# A minibinder on the helical face of a RelE/ParE family protein

The binder covered a largely helical face of its target, a plasmid stabilization system protein of the RelE/ParE family from Actinobacillus. This surface combined leucine, isoleucine, valine and alanine side chains with polar and charged ones, and a strand ran alongside it. All structures and binding effects described here were predicted by computation, and none was measured in an experiment.

Target sequence: MLPKTIIYTPQAQRNLIEIAHNIVDFAGLESAIKVIGYIRKSVNLLAEFPEMGVQGIVKGTREIYPRRYRVVYKETEQNIIIITIMHGKRLYPR

Starting binder, 84 residues: MENLGFYKIPDVGGMPIPEVYALLAVKIAFHGEVFGESSSKEAKKLLKKIEKVRKSKDKKDEEKVKKEIKDFIKDFIEELKKLQ

Backbone model:
Amino acid sequence: MLPKTIIYTPQAQRNLIEIAHNIVDFAGLESAIKVIGYIRKSVNLLAEFPEMGVQGIVKGTREIYPRRYRVVYKETEQNIIIITIMHGKRLYPR
Amino acid sequence: MENLGFYKIPDVGGMPIPEVYALLAVKIAFHGEVFGESSSKEAKKLLKKIEKVRKSKDKKDEEKVKKEIKDFIKDFIEELKKLQ
Repeated sequence: MLPKTIIYTPQAQRNLIEIAHNIVDFAGLESAIKVIGYIRKSVNLLAEFPEMGVQGIVKGTREIYPRRYRVVYKETEQNIIIITIMHGKRLYPR
Repeated sequence: MENLGFYKIPDVGGMPIPEVYALLAVKIAFHGEVFGESSSKEAKKLLKKIEKVRKSKDKKDEEKVKKEIKDFIKDFIEELKKLQ
């Protein structure tokens, strides 16, 4: 059995950059590195524990909430697909 | 210049701006798992060069760092395409 690969969609990649940009603006680069790093570490756990997230609002997805960000993902046979990442107070699935 | 469908490259590889810092933060935070250990170390080196130039204000070094920023942005976008 092959280990699952974590894939970030183009939307999730853009979400990470926007989050980092916002953190740089109000808290500086070191804070952005720490927060983005924590999100990445939390996402990496999904390779071993794909069911650790709660049932997502959108059917077929699950969610985890590292540092109060909502990470929406789904599992396939070979992958963990990170669909979107947003600040927890933003409306979803908008 | 090509973007990732949502993030545009600055027209010039100029002195550090929030967008450049955001890209550096993502690359450094992902460590070696996605971009390779040497790539994360290269991003840290570029950050140090940027900070040195901001303090010294040496025009020769500013132009060199601007070129390195431009190359970093180009390379980073290409690396992000590989994640798709």

Binder helix 1 supplied most of the starting interface, lying across target residues that included I17, H21, I33, I36 and R40, while helix 2 reached target L29. Each design was compared with its parent, the best design up to that point.

## Helix 1 near target I36 and R40

F30->E replaced a helix 1 phenylalanine whose ring lay against target Y8, L16, I36 and R40. The mutation was predicted to weaken binding, and the parent was kept. The variant could not be placed reliably on the target. Although glutamate could in principle pair with R40, it probably suffered from losing the ring and bringing a charge into mostly nonpolar surroundings.

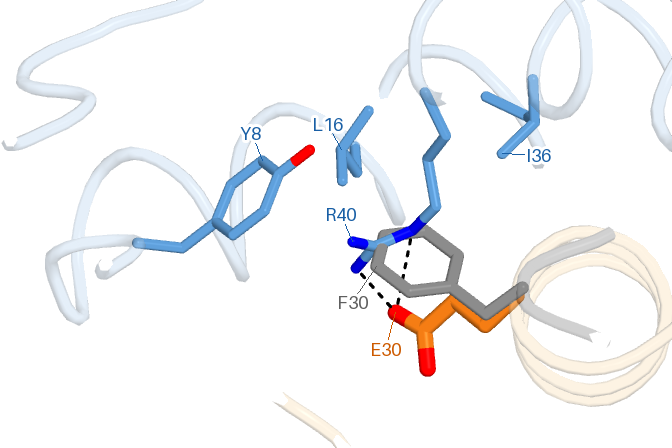
Binder F30->E with target Y8, L16, I36 and R40, showing the old side chain in gray, the new one in orange and target residues in blue. Throughout, dashed lines are the polar contacts of just the one model drawn; only those that persist from model to model count as bonds in the text.

A29->L enlarged the neighboring alanine, which touched target I33 and I36 and made a hydrogen bond from its backbone to target R40. Predicted affinity decreased, so alanine stayed. No dependable binding geometry emerged. The helix likely approached the target too closely here to leave room for leucine.

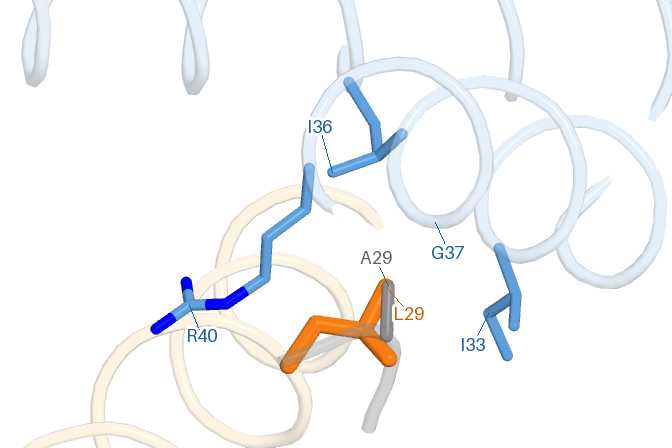
Binder A29->L beside target I33, I36, G37 and R40.

F30->Y added a hydroxyl to the ring that contacted target Y8, L16, I36 and R40. The modelled interface improved, and this design became the parent. The binder shifted, leaving Y30 against R40 alone. Binder E33 gained a hydrogen bond to target N44, and binder L47 and I50 reached target I33 and L29, respectively. Meanwhile binder Y21 left target L29, and binder L23 left target I17. Tyrosine retained a flat face suited to arginine, and its polar tip may have favored the new placement.

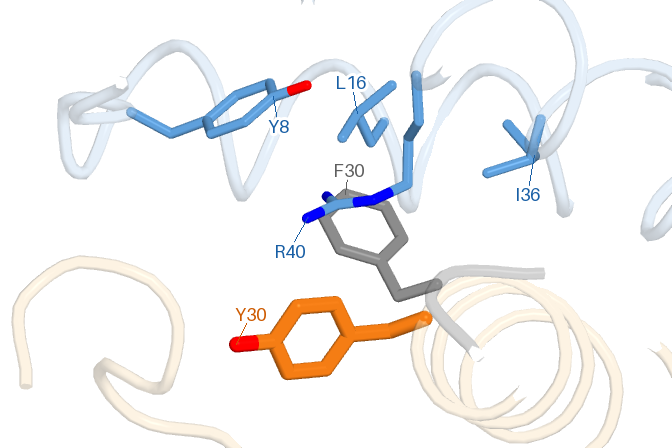
Binder F30->Y among target Y8, L16, I36 and R40.

## The N-terminal loop and the middle of helix 1

N3->E/Y21->F changed a loop asparagine that grazed target I7, Y8 and Q13, together with a helix 1 tyrosine that rested on target V24. Predicted binding was greatly reduced, and neither mutation was kept. With no trustworthy model of the complex, the contacts offered no explanation. The added charge, the missing hydroxyl or both could have been responsible.

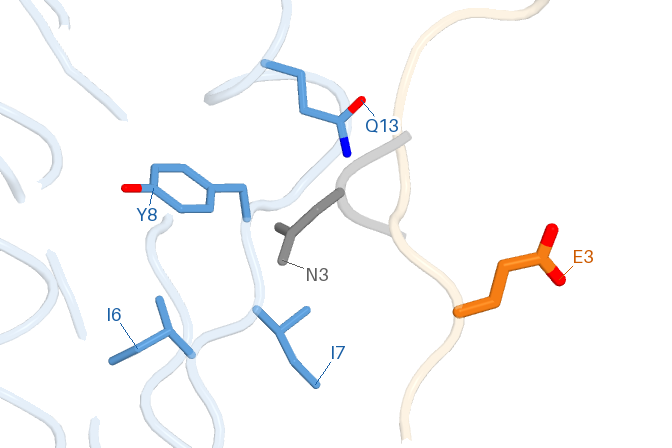
Binder N3->E, with the variant laid onto the parent's pose, near target I6, I7, Y8 and Q13.

L24->A shortened a helix 1 leucine that made only glancing contact with target L29. Predicted affinity increased substantially, and the mutation joined Y30 in the parent. A24 had no consistent contact with the target, but the interface changed around it. Binder L23 settled against target I17, and binder A29 against target I33. Binder R54 exchanged a hydrogen bond to the backbone of target V24 for packing against that residue, while binder Y21 and A25 lost their contacts with target V24 and A32, respectively. The benefit was probably indirect, with less bulk allowing the helices to sit differently.

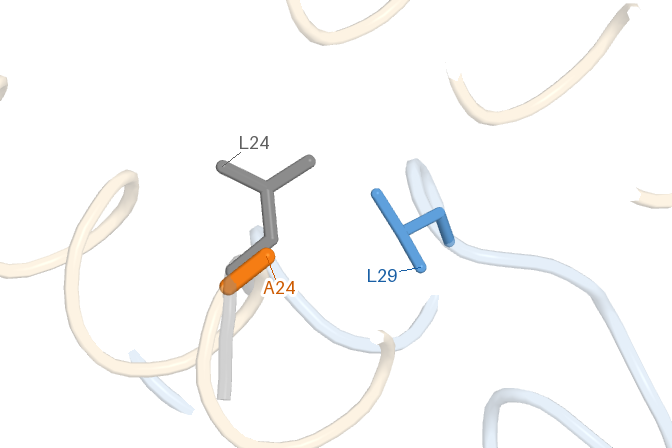
Binder L24->A next to target L29.

Y7->F/I28->L combined a mutation at a loop tyrosine, which had no lasting target contact in this parent, with one at a helix 1 isoleucine lying against target I33. Predicted binding was essentially unchanged, and the parent stood. F7 remained uninvolved, and L28 still met target I33, suggesting that either aliphatic shape could serve. The hydrogen bond from binder N3 to the backbone of target Y8 disappeared, as did the contact of binder L23 with target I17, without evident cost.

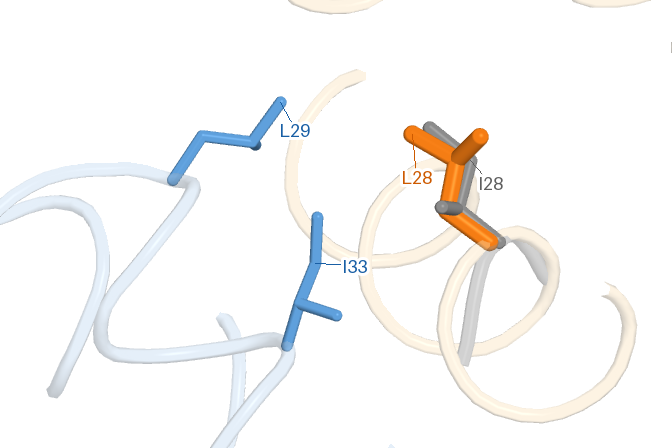
Binder I28->L alongside target L29 and I33.

## Charged side chains on the binder helices

R54->T replaced the helix 2 arginine that leaned on target V24. This was expected to hurt binding severely, and arginine was retained. Threonine made no sustained target contact, and binder E51 lost its hydrogen bond to the backbone of target L29. Binder N3 and L23 also lost their contacts with target Y8 and I17, but those losses had been tolerated in the previous design. The likelier cause lay in helix 2, where threonine lacked arginine's reach and, being branched near the backbone, may have suited the helix less well.

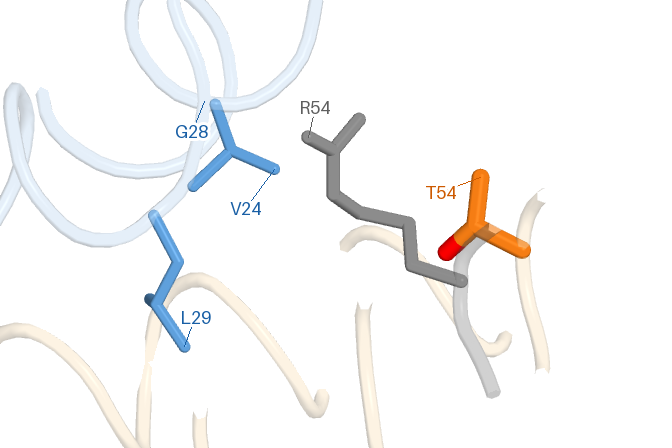
Binder R54->T with target V24, G28 and L29.

E33->G removed the helix 1 side chain that formed a salt bridge with target R40 and a hydrogen bond with target N44. The modelled interface deteriorated sharply, and the mutation was dropped. The binder's position on the target became uncertain. Glycine could replace neither side-chain interaction, and its flexibility may also have loosened the helix.

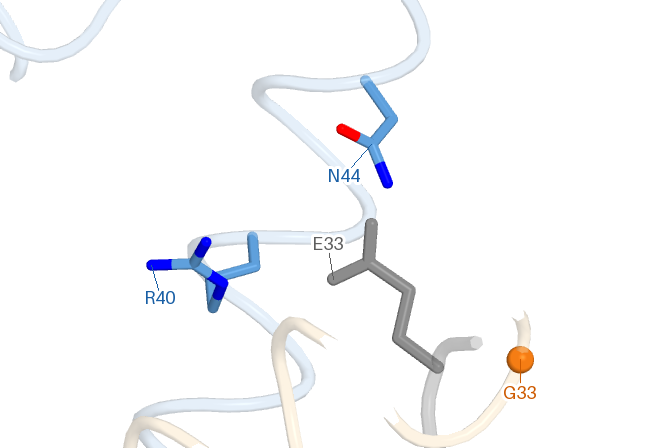
Binder E33->G opposite target R40 and N44.

## Around target I33 and H21

G32->Y/L47->A altered both helices. G32 in helix 1 had no regular target partner, whereas L47 in helix 2 lay against target L29 and I33. Together the mutations were predicted to strengthen binding, and both were carried forward. Y32 now covered target I33, while A47 only brushed target L29, E30 and I33. The ring may have taken over surface vacated by the leucine, but neither mutation was tested alone, so the gain could only be assigned to the pair.

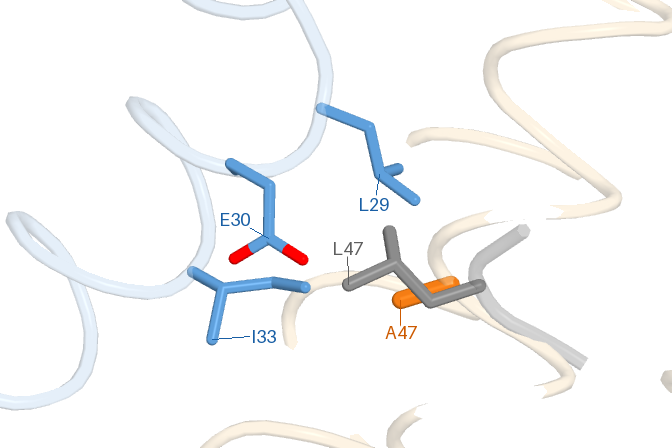
Binder L47->A near target L29, E30 and I33.

P18->S exchanged a helix 1 proline that sat against target H21. Predicted affinity stayed about level, and proline remained. Serine preserved the contact and added a hydrogen bond to the histidine. That bond may have done little more than replace bonds to water, or offset the loss of proline's rigidity.

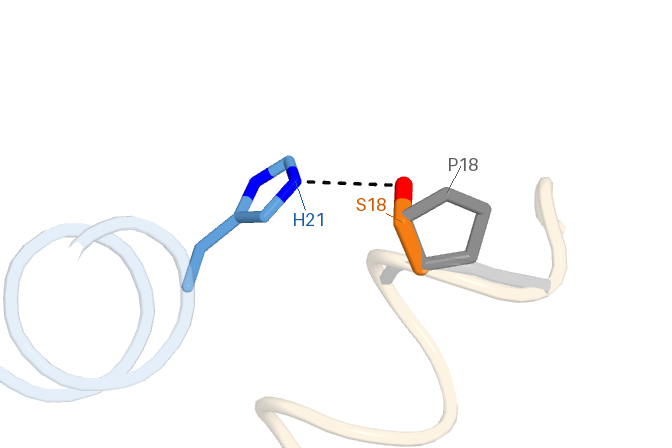
Binder P18->S beside target H21.

## Along the N-terminal loop

G5->L put a hydrophobic side chain on a loop glycine that skimmed target Q13. It was expected neither to help nor to hurt, and was not adopted. Leucine found no stable partner on the target, so its extra surface presumably went unused.

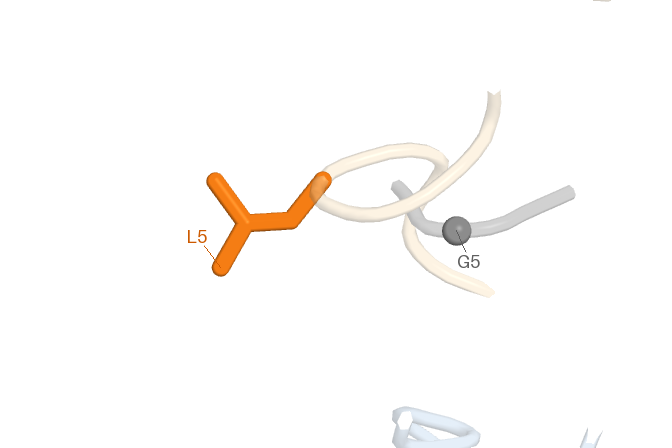
Binder G5->L, with the old binder laid onto the new pose and no target residue close enough to draw.

N3->H changed the loop asparagine, which in this parent lightly touched target I6 and I7. Predicted binding was about the same, leaving the parent in place. H3 formed a backbone-to-backbone hydrogen bond with target I6 and rested against target I7. The cost of ordering a loop along this strand may have cancelled the benefit of closer contact.

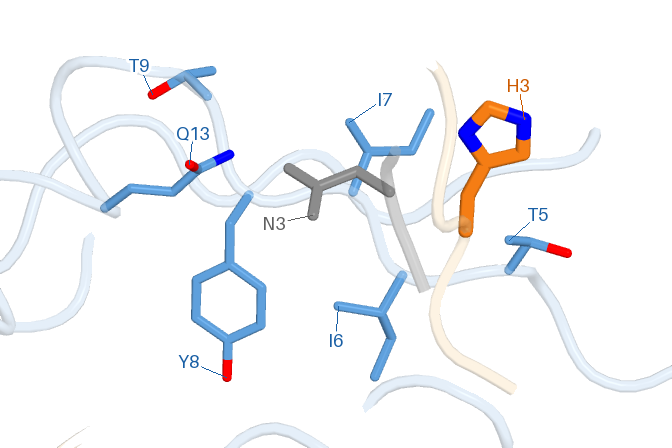
Binder N3->H along target T5, I6, I7, Y8, T9 and Q13.

F6->R substituted a charged residue for a loop phenylalanine in marginal contact with target Q13. The modelled interface was no better or worse, and phenylalanine was kept. Arginine did not engage the target consistently, which suggested that this position contributed little in the parent's pose.

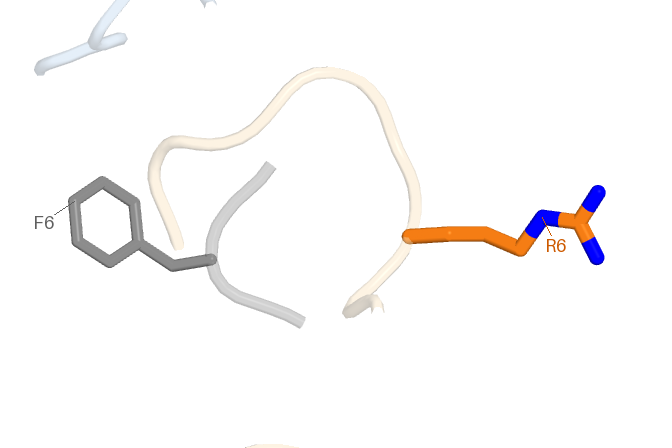
Binder F6->R, with the old binder overlaid on the new pose and no target residue near enough to show.

## The helices facing target I17, A20 and L29

V26->Y enlarged a helix 1 valine nestled among target L16, I17 and I36. Predicted affinity hardly moved, and valine stayed. Tyrosine maintained those contacts and added a hydrogen bond to target R40. The site apparently had room for a ring, although valine may already have supplied the useful nonpolar contact.

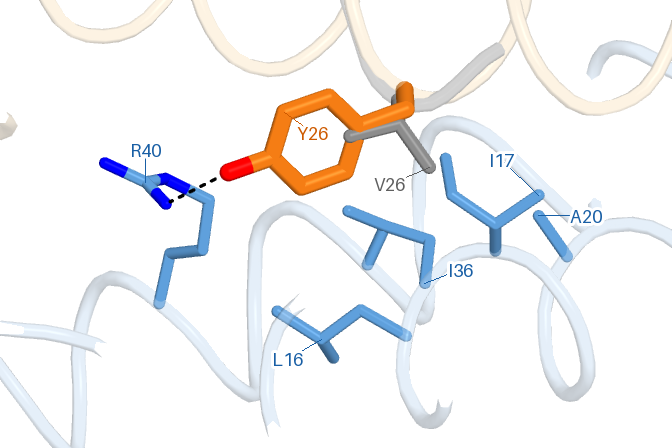
Binder V26->Y among target L16, I17, A20, I36 and R40.

L23->Y replaced a helix 1 leucine that only just reached target I17. The mutation left predicted binding effectively unchanged and was not retained. Tyrosine lay more fully against I17, so closer contact from this position appeared to be worth little.

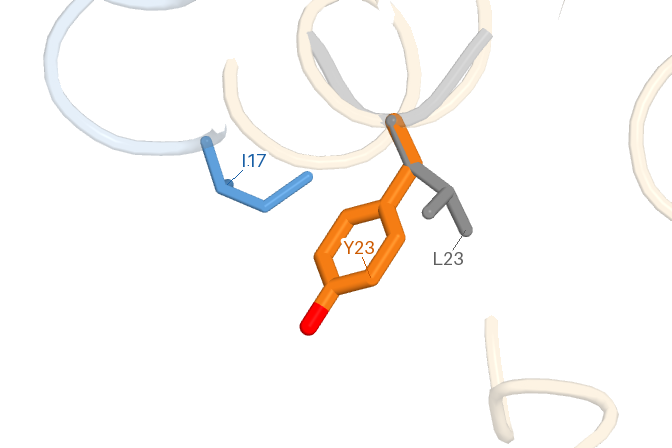
Binder L23->Y next to target I17.

A22->L/L23->Y paired the same mutation near target I17 with enlargement of the helix 1 alanine that fitted against target A20 and H21. Predicted affinity decreased steeply, and the design was set aside. L22 contacted target I17, A20, H21 and V24, Y23 met target I17, and binder A25 reached target L29. However, binder P18 lost target H21, and binder V26 lost target L16. Because L23->Y alone had been neutral, the result pointed to A22->L, at least in this combination. Leucine probably acted as a wedge, gathering contacts of its own while disturbing the fit of the helix.

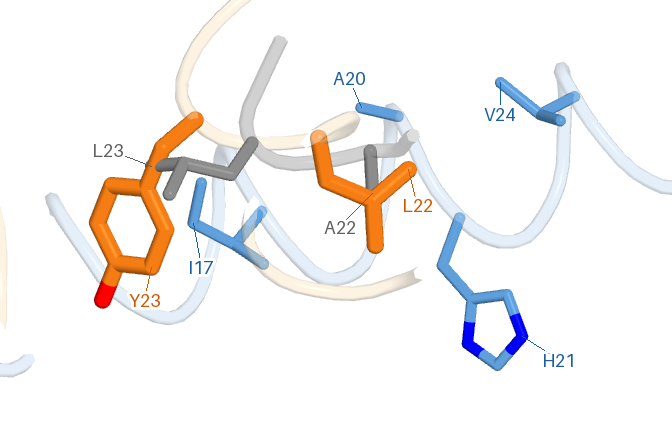
Binder A22->L/L23->Y with target I17, A20, H21 and V24.

E51->D shortened the helix 2 glutamate that hydrogen-bonded to the backbone of target L29. There was no appreciable change in predicted binding, and glutamate was kept. Aspartate lay against target G28 and L29 and bonded to the backbone of target L29 and E30. It also came close to the negative charge of target E30, and repulsion may have balanced the added interactions.

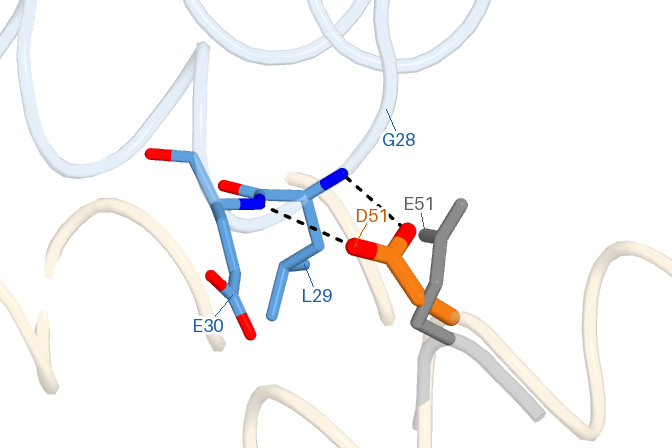
Binder E51->D beside target G28, L29 and E30.

L23->M placed a more flexible side chain where the helix 1 leucine grazed target I17. Predicted affinity held roughly steady, and the parent was retained. Methionine touched I17 just as lightly. Binder E2 lost its contact with target Y8 and its salt bridge with target R40, suggesting that these loop interactions were dispensable.

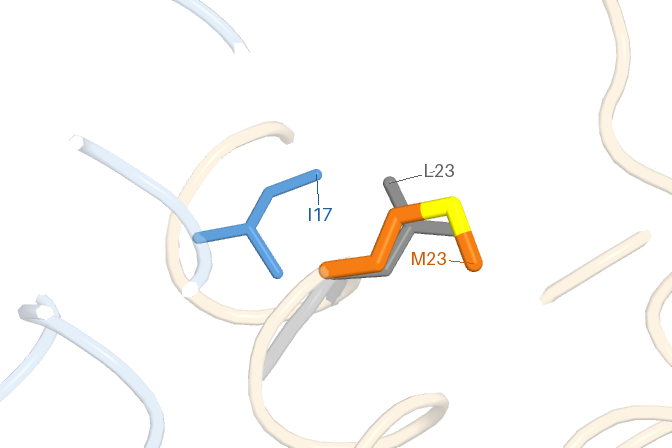
Binder L23->M near target I17.

## The whole interface

The best design carried L24->A/F30->Y/G32->Y/L47->A. Its predicted binding was greatly improved over the start, and its interface was modelled with confidence.

Final binder: MENLGFYKIPDVGGMPIPEVYALAAVKIAYHYEVFGESSSKEAKKLAKKIEKVRKSKDKKDEEKVKKEIKDFIKDFIEELKKLQ

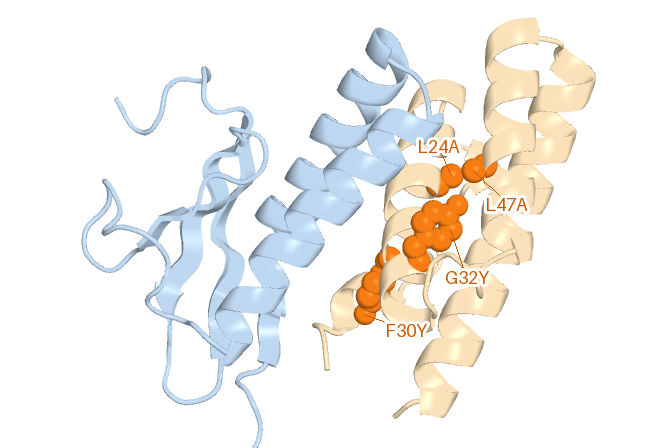
The whole final complex, with the target in pale blue, the binder in pale orange and side chains that differ from the start as orange spheres.

The predictions favored a binder whose first helix lay close against the target's nonpolar face. That meant alanine at binder position 22, opposite target A20 and H21, and at position 29, opposite target I33 and I36. Alanine was also preferred to leucine at position 24, probably for indirect reasons. Binder position 26 accepted valine or tyrosine against target L16, I17 and I36. Target I33 was well covered by an aliphatic residue at binder position 28 and by Y32, which was favored in combination with A47.

Around this core, the predictions favored binder Y30 against target R40 and binder E33 linking target R40 and N44. On helix 2, they favored the long R54 side chain over target V24 and accepted either acidic residue at position 51, facing the backbone of target L29.

The changes to avoid were added bulk at binder positions 22 and 29, an acid at position 30, the loss of E33 or R54, and the N3->E/Y21->F pair. Extra contacts from the N-terminal loop or from positions 18 and 23 brought no predicted gain, so a closely fitting helix with well-placed polar partners appeared to matter more than simply touching more of the target.